# Editing a nanobody against a DUF4878 protein

The starting design is a nanobody that sits against a mostly helical patch of a DUF4878 domain-containing protein from Bacteroidota.

Target: MKLLTILMSFLVLGFYSCSSPAKSYLPAENGLDAGREFIDACLKGDFAKASFYMIAEEKNKALLLRVEANYREKDKEGRQELRLASINIKEVAEPNDSTVIIFHSTSLDTTTQQTFILKKGNLWQVDFKQTNQ

Starting design: QVQLVESGGGLVQAGGSLRLSCAASGSLSGIIDMGWYRQAPGKQRELVAAIEIDGKTDYADSVKGRFTISRDNAKNTVYLQMNSLKPGDTAVYYCNLELEDDGAFYDYWGQGTQVTVSS

The predicted pose of the binder on its target:
């Protein structure tokens, strides 16, 4: 009787605890998709989306927070330029079955950059700490 | 979602004045700034003036001293007072609002209002 009452209370709390709209993202189907989504999200200022496509460890989170801080410090013109930037994929390397490396540039910076993507279980996610930018 | 409604555009003689208004409605938590862009035929859209949530303003060099941006926080409305208008100010003027929500930055645009300055 008391155990059933506790279960009913948890179910009620579960229904009322989800009051904020939550963004949902589709898991990447492959490494290239994960890398493209991550790079685009950073250009668009969508750091929640970028975080979804990134391996959630402290060094990666700290690096993403720096990108977000730099985005916030730009003036209105600078943020608009980033949002309109295009991605140029130069090469995609697959050194093994669980690693993808994207060599790319943007319309704002023609220097070749690398984005490292790792497969862990069924998920392809960016390992930002390996990226040379 | 955010909606921006612009008003106050029209035809005016050179040297005249207009006041543009942009009322924002919807989910307005996290506003970073509001501002005005303009686009003349055959030209790229350019920033005219911006006002940050903390009151800091920024102006294009071509309008400094003639245009004043201001904000009414209670109404979530931004204004552009345009004085000493020149034919070169003729453009469609667009309101823009930027906000941050849950680690994402968004920008919203009004439909635009025509300003025409005759010589």
């Amino acid at each position: 009787m008391k155990l059933l009452t506790i279960l009913m209370s948890f179910l009620v709390l579960g229904f009322y605890s989800c009051s904020s709209p939550a963004k949902s993202y589709l898991p990447a189907e492959n490494g290239l998709d994960a890398g493209r989504e991550f790079i685009d999200a950073c250009l668009k200022g969508d750091f929640a989306k970028a975080s979804f496509y990134m391996i959630a460890e402290e060094k990666n989170k700290a690096l993403l927070l720096r990108v977000e801080a730099n985005y916030r410090e730009k003036d209105k013109e600078g943020r608009q330029e980033l949002r309109l930037a295009s991605i140029n994929i130069k090469e995609v390397a697959e050194p093994n079955d669980s690693t993808v490396i994207i060599f790319h540039s943007t319309s704002l910076d023609t220097t070749t950059q690398q984005t490292f993507i790792l497969k862990k279980g069924n998920l392809w996610q960016v390992d930002f700490k390996q990226t040379n930018q | 979602q955010v909606q921006l409604v612009e008003s106050g555009g029209g035809l005016v003689q050179a040297g005249g004045s207009l006041r543009l208004s942009c009322a924002a409605s919807g989910s307005l938590s996290g506003i970073i700034d509001m501002g005005w862009y303009r686009q003349a035929p055959g030209k790229q859209r350019e920033l005219v003036a911006a006002i940050e949530i903390d009151g800091k303003t920024d102006y294009a060099d071509s309008v400094k001293g003639r245009f004043t941006i201001s904000r009414d926080n209670a109404k979530n409305t931004v204004y552009l007072q345009m004085n000493s208008l020149k034919p070169g100010d003729t453009a469609v003027y667009y309101c823009n609002l930027e906000l941050e929500d849950d680690g994402a930055f968004y920008d919203y645009w009004g439909q635009g209002t025509q300003v025409t300055v005759s010589s």

The binder's CDR3 loop forms backbone hydrogen bonds with target G45, F47 and A48. Acidic binder side chains pair with target K76, R79 and R83, while framework residues Y37 and L47 rest against that same K76.

All structures and binding effects here come from computation, not experiment. Each candidate is built on and compared with the reference, the best design so far. Edits are always to the binder.

1. G103Y and A104M change neighbors in CDR3, where the glycine's backbone bonds to target F47 and A48 and the alanine touches target D46. The predicted call: far worse. No reliable binding pose emerges, so contacts cannot show which edit is responsible.

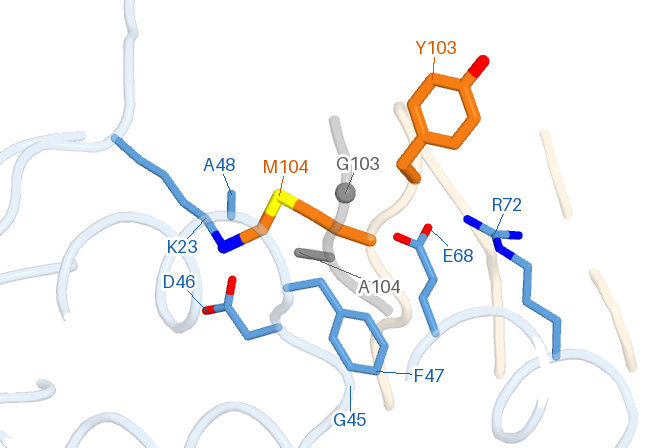
G103Y and A104M near target D46, F47 and A48, with old side chains gray, new ones orange and target residues blue. The close-ups each come from a single predicted structure, whose polar contacts are dashed; the text follows the consensus of the predictions, so the two can differ.

2. N96W replaces a hydrogen-bond partner of target K76, and F105Q replaces a ring nestled among target G45, F47, Y71 and R72. When the pair is modeled, the complex is greatly destabilized. The binder has no clear placement, perhaps from lost aromatic packing or crowding at the lysine.

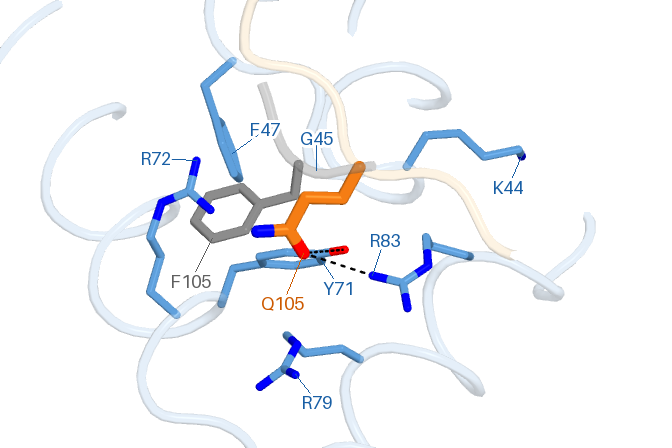
F105Q beside target G45, F47, Y71 and R72.

3. F105S removes the same ring, while Y106F alters a tyrosine that hydrogen-bonds to target K23. Incorporating both is predicted to reduce affinity sharply. The pose is uncertain, but sharing a lost phenylalanine with candidate 2 suggests that polar side chains replace it poorly.

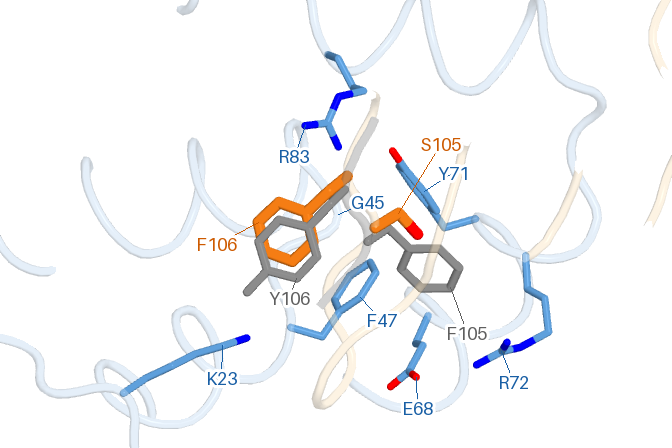
F105S and Y106F, overlaid on the earlier pose, near target K23, F47 and Y71.

4. D33Y and G35W put rings into CDR1. The aspartate forms salt bridges with target K76 and R79, and the glycine grazes that lysine. The computed call: far worse. No dependable pose results, plausibly because bulk arrives where a negative charge was useful.

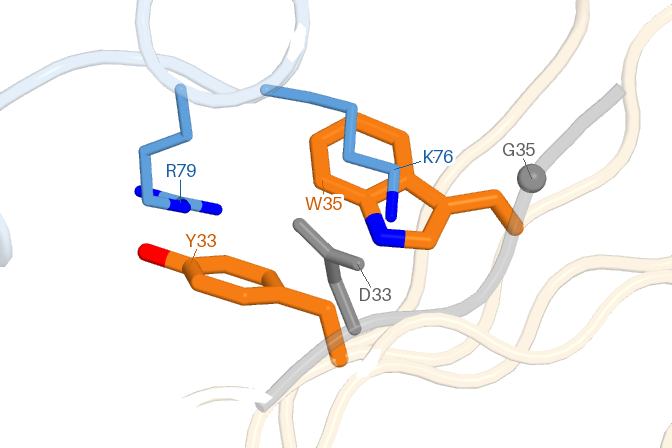
D33Y and G35W beside target K76 and R79.

5. G35Q and A104N put amides in place of small residues that brush target K76 and touch target D46, respectively. In the model, the complex is strongly destabilized. Its geometry is unresolved, though either site may be short of room.

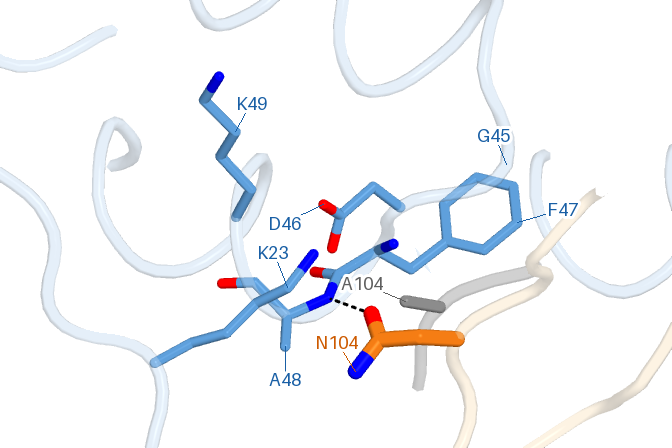
A104N near target G45, D46 and F47.

6. D101W changes a residue with no lasting target contact, and A104Y enlarges the alanine against target D46. Together they are expected to cut affinity steeply. There is no trustworthy pose to inspect, but suspicion grows around position 104, also edited in candidates 1 and 5.

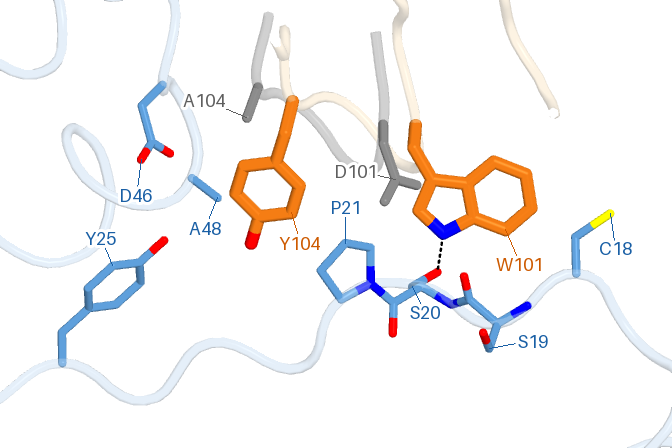
A104Y and D101W with target P21, Y25, D46 and A48.

7. D33E lengthens the acid paired with target K76 and R79, while E100D shortens one near the like-charged target E68. The predicted call: far worse. The binder finds no convincing position despite unchanged charges, which suggests that side-chain reach matters.

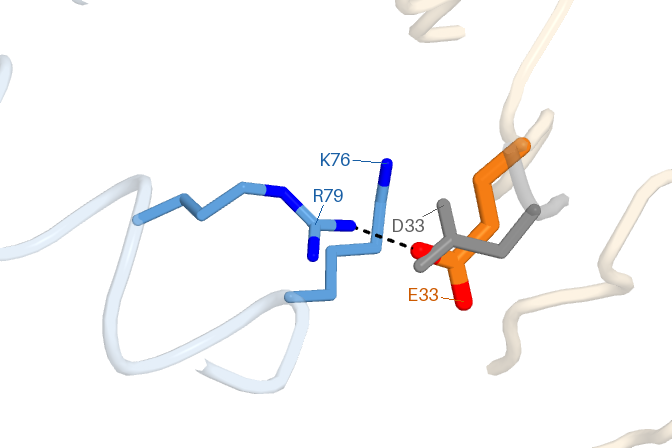
D33E beside target K76 and R79.

8. S29E changes a CDR1 residue with no regular target contact, and Y106V removes the hydrogen bond to target K23. When these are modeled, the complex is stabilized, and this becomes the reference. Binder E29 stays free, V106 skims target R83, and binder E98 now lies against target R79. These small changes do not clearly explain the gain.

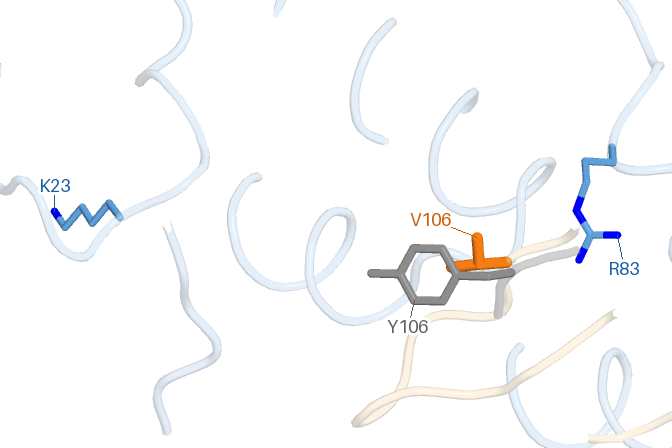
Y106V with target K23 and R83.

9. G103D and A104P alter the stretch that follows target D46, F47 and A48. Incorporating them is predicted to weaken binding greatly. No firm pose emerges. Proline may distort the backbone pairing, or aspartate may be repelled by target E68.

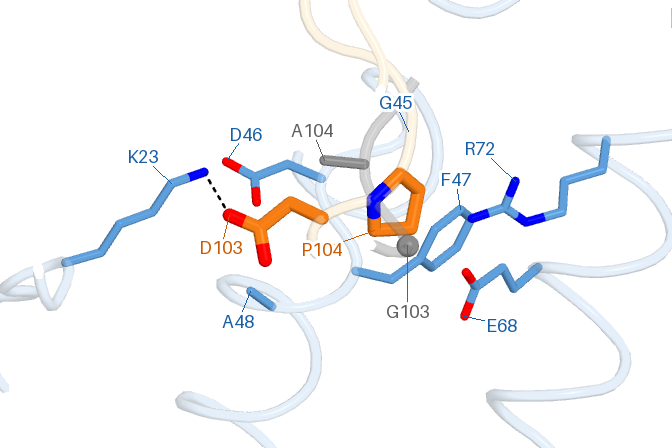
G103D and A104P near target D46, F47, A48 and E68.

10. D101R reverses a charge with no steady partner on the target, and G103A adds a methyl where the backbone bonds to target F47 and A48. The computed call: better, and both edits join the reference. The alanine keeps those bonds and adds packing against target A48, a plausible source of the gain. The arginine finds no partner, though it could help indirectly.

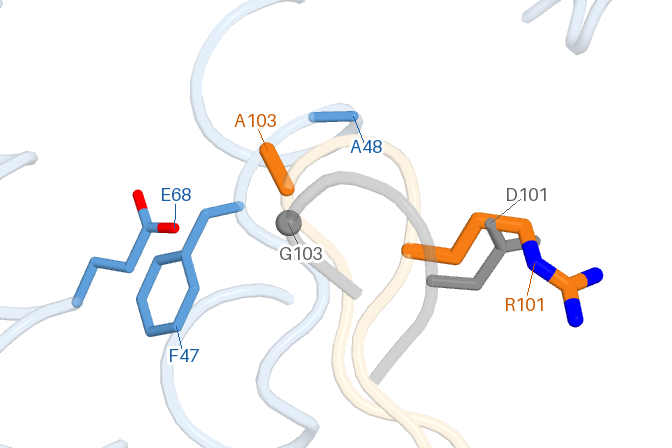
G103A and D101R with target F47, A48 and E68.

11. D33G removes the acid bridging target K76 and R79, and A50Q enlarges a CDR2 residue that just reaches the lysine. Once modeled, the complex is severely destabilized. The pose shifts and the glycine loses contact. Binder Q50, E98 and D107 gain contacts with target K76, while E98 loses its packing against target R83. The rearrangement apparently cannot replace the aspartate's salt bridges.

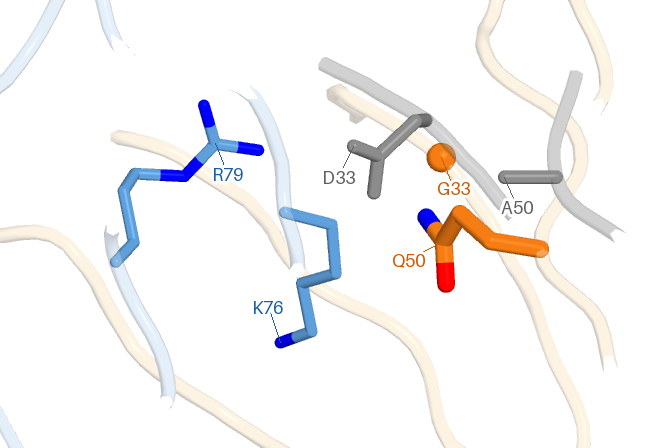
D33G and A50Q beside target K76 and R79.

12. L99A trims a CDR3 residue with no consistent target contact, and A103G takes away the methyl touching target A48. These edits are expected to reduce affinity. The backbone bonds survive but the packing goes, supporting a role for a side chain at 103, although the leucine may also help shape the loop.

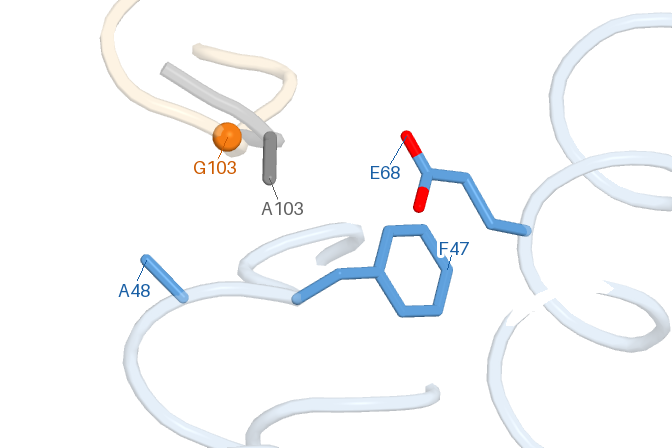
A103G near target F47, A48 and E68.

13. I32F enlarges a CDR1 residue that grazes target R79, and N96Q lengthens the amide bonded to target K76. The predicted call: far worse. The phenylalanine makes no stable contact, and the glutamine keeps the hydrogen bond but loses the packing. Binder D107 gains a hydrogen bond to target Q80, yet a looser fit around the lysine may outweigh it.

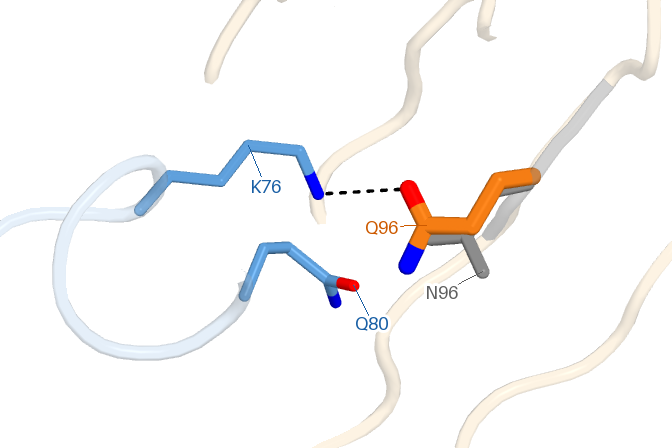
N96Q near target K76 and Q80, with the old binder overlaid on the new pose.

14. E52M changes a CDR2 residue lacking steady target contact, and A103W puts a large ring system where the methyl meets target A48. When both are modeled, the complex is stabilized, giving a new reference. The tryptophan preserves the backbone bonds, settles against target F47, A48, S51, L64 and L65, and hydrogen-bonds to target E68. Covering this largely nonpolar patch probably drives the gain, though the edit is not tested alone. The methionine stays unengaged, and binder E98 loses its packing against target R79.

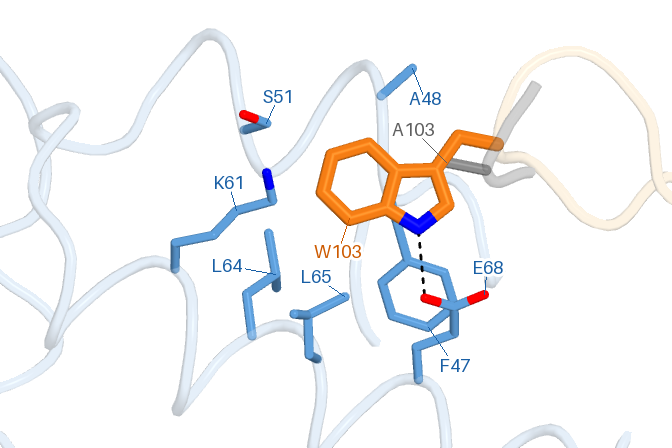
A103W among target F47, A48, S51, L64, L65 and E68.

15. E98Y replaces the CDR3 acid paired with target K76, R79 and R83, while V106I enlarges a residue lightly touching R83. Incorporating both is predicted to lower affinity drastically. No reliable pose remains, and losing the charge seems a likelier cause than the modest change at 106.

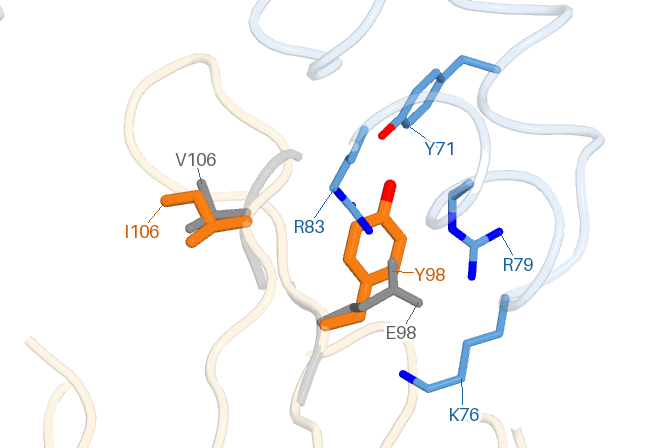
E98Y and V106I, overlaid on the earlier pose, near target K76, R79 and R83.

16. D54S changes a CDR2 residue without lasting target contact, and V106P stiffens the backbone where valine skims target R83. The computed call: worse. Proline keeps that light touch. Binder F105 gains a backbone hydrogen bond to target R83 but loses packing against target G45, and binder W109 meets target Q80. This mixed exchange leaves the cause unclear.

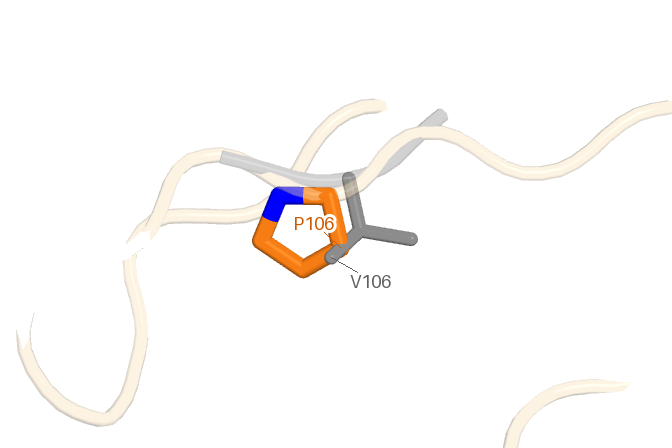
V106P, with no target residue close enough to draw.

17. L99Q makes a leucine with no regular target contact polar, and V106P again replaces the valine near target R83. In the model, stability is about the same, so the reference stays. The new contacts with target R83 and Q80 recur, and binder F105 now touches target E68 without giving up G45. Proline seems tolerable here, so candidate 16's loss may involve D54S.

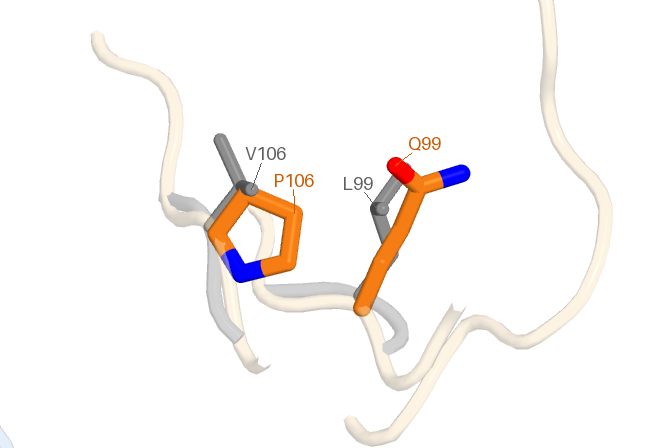
V106P and L99Q, with no target residue close enough to draw.

The best design is candidate 14, which carries S29E, E52M, D101R, G103W and Y106V. It is predicted to bind far better than the start, and its interface is modeled with confidence.

Final design: QVQLVESGGGLVQAGGSLRLSCAASGSLEGIIDMGWYRQAPGKQRELVAAIMIDGKTDYADSVKGRFTISRDNAKNTVYLQMNSLKPGDTAVYYCNLELERDWAFVDYWGQGTQVTVSS

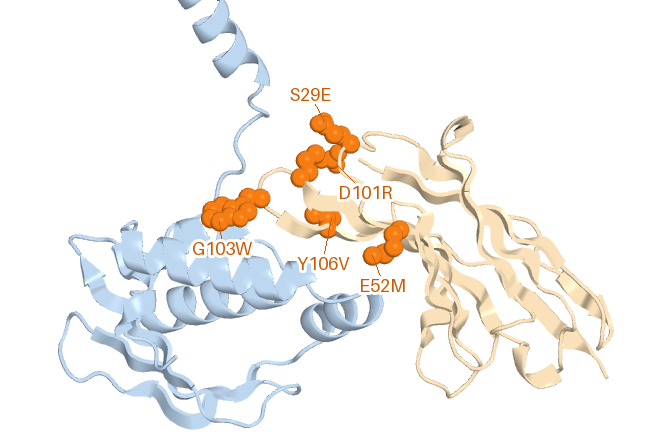
The final complex, with the target pale blue, the binder pale orange and side chains that differ from the start as orange spheres.

For this target, the predictions favor acids facing its basic cluster of K76, R79 and R83, supplied by binder D33, E98 and D107. Binder N96 adds a short amide, and Y37, L47 and A50 fit closely around the target lysine. They also favor aromatic side chains on a CDR3 that keeps its backbone pairing: tryptophan at 103 to reach target L64, L65 and E68, and phenylalanine at 105 against target F47 and Y71.

The predictions disfavor removing the acids at binder 33 or 98, lengthening 33 or 96, enlarging G35, replacing A104 or making 105 polar. Because every candidate pairs two edits, each of these warnings is an inference. The retained edits at 29, 52, 101 and 106 make little or no target contact, so their individual value remains uncertain.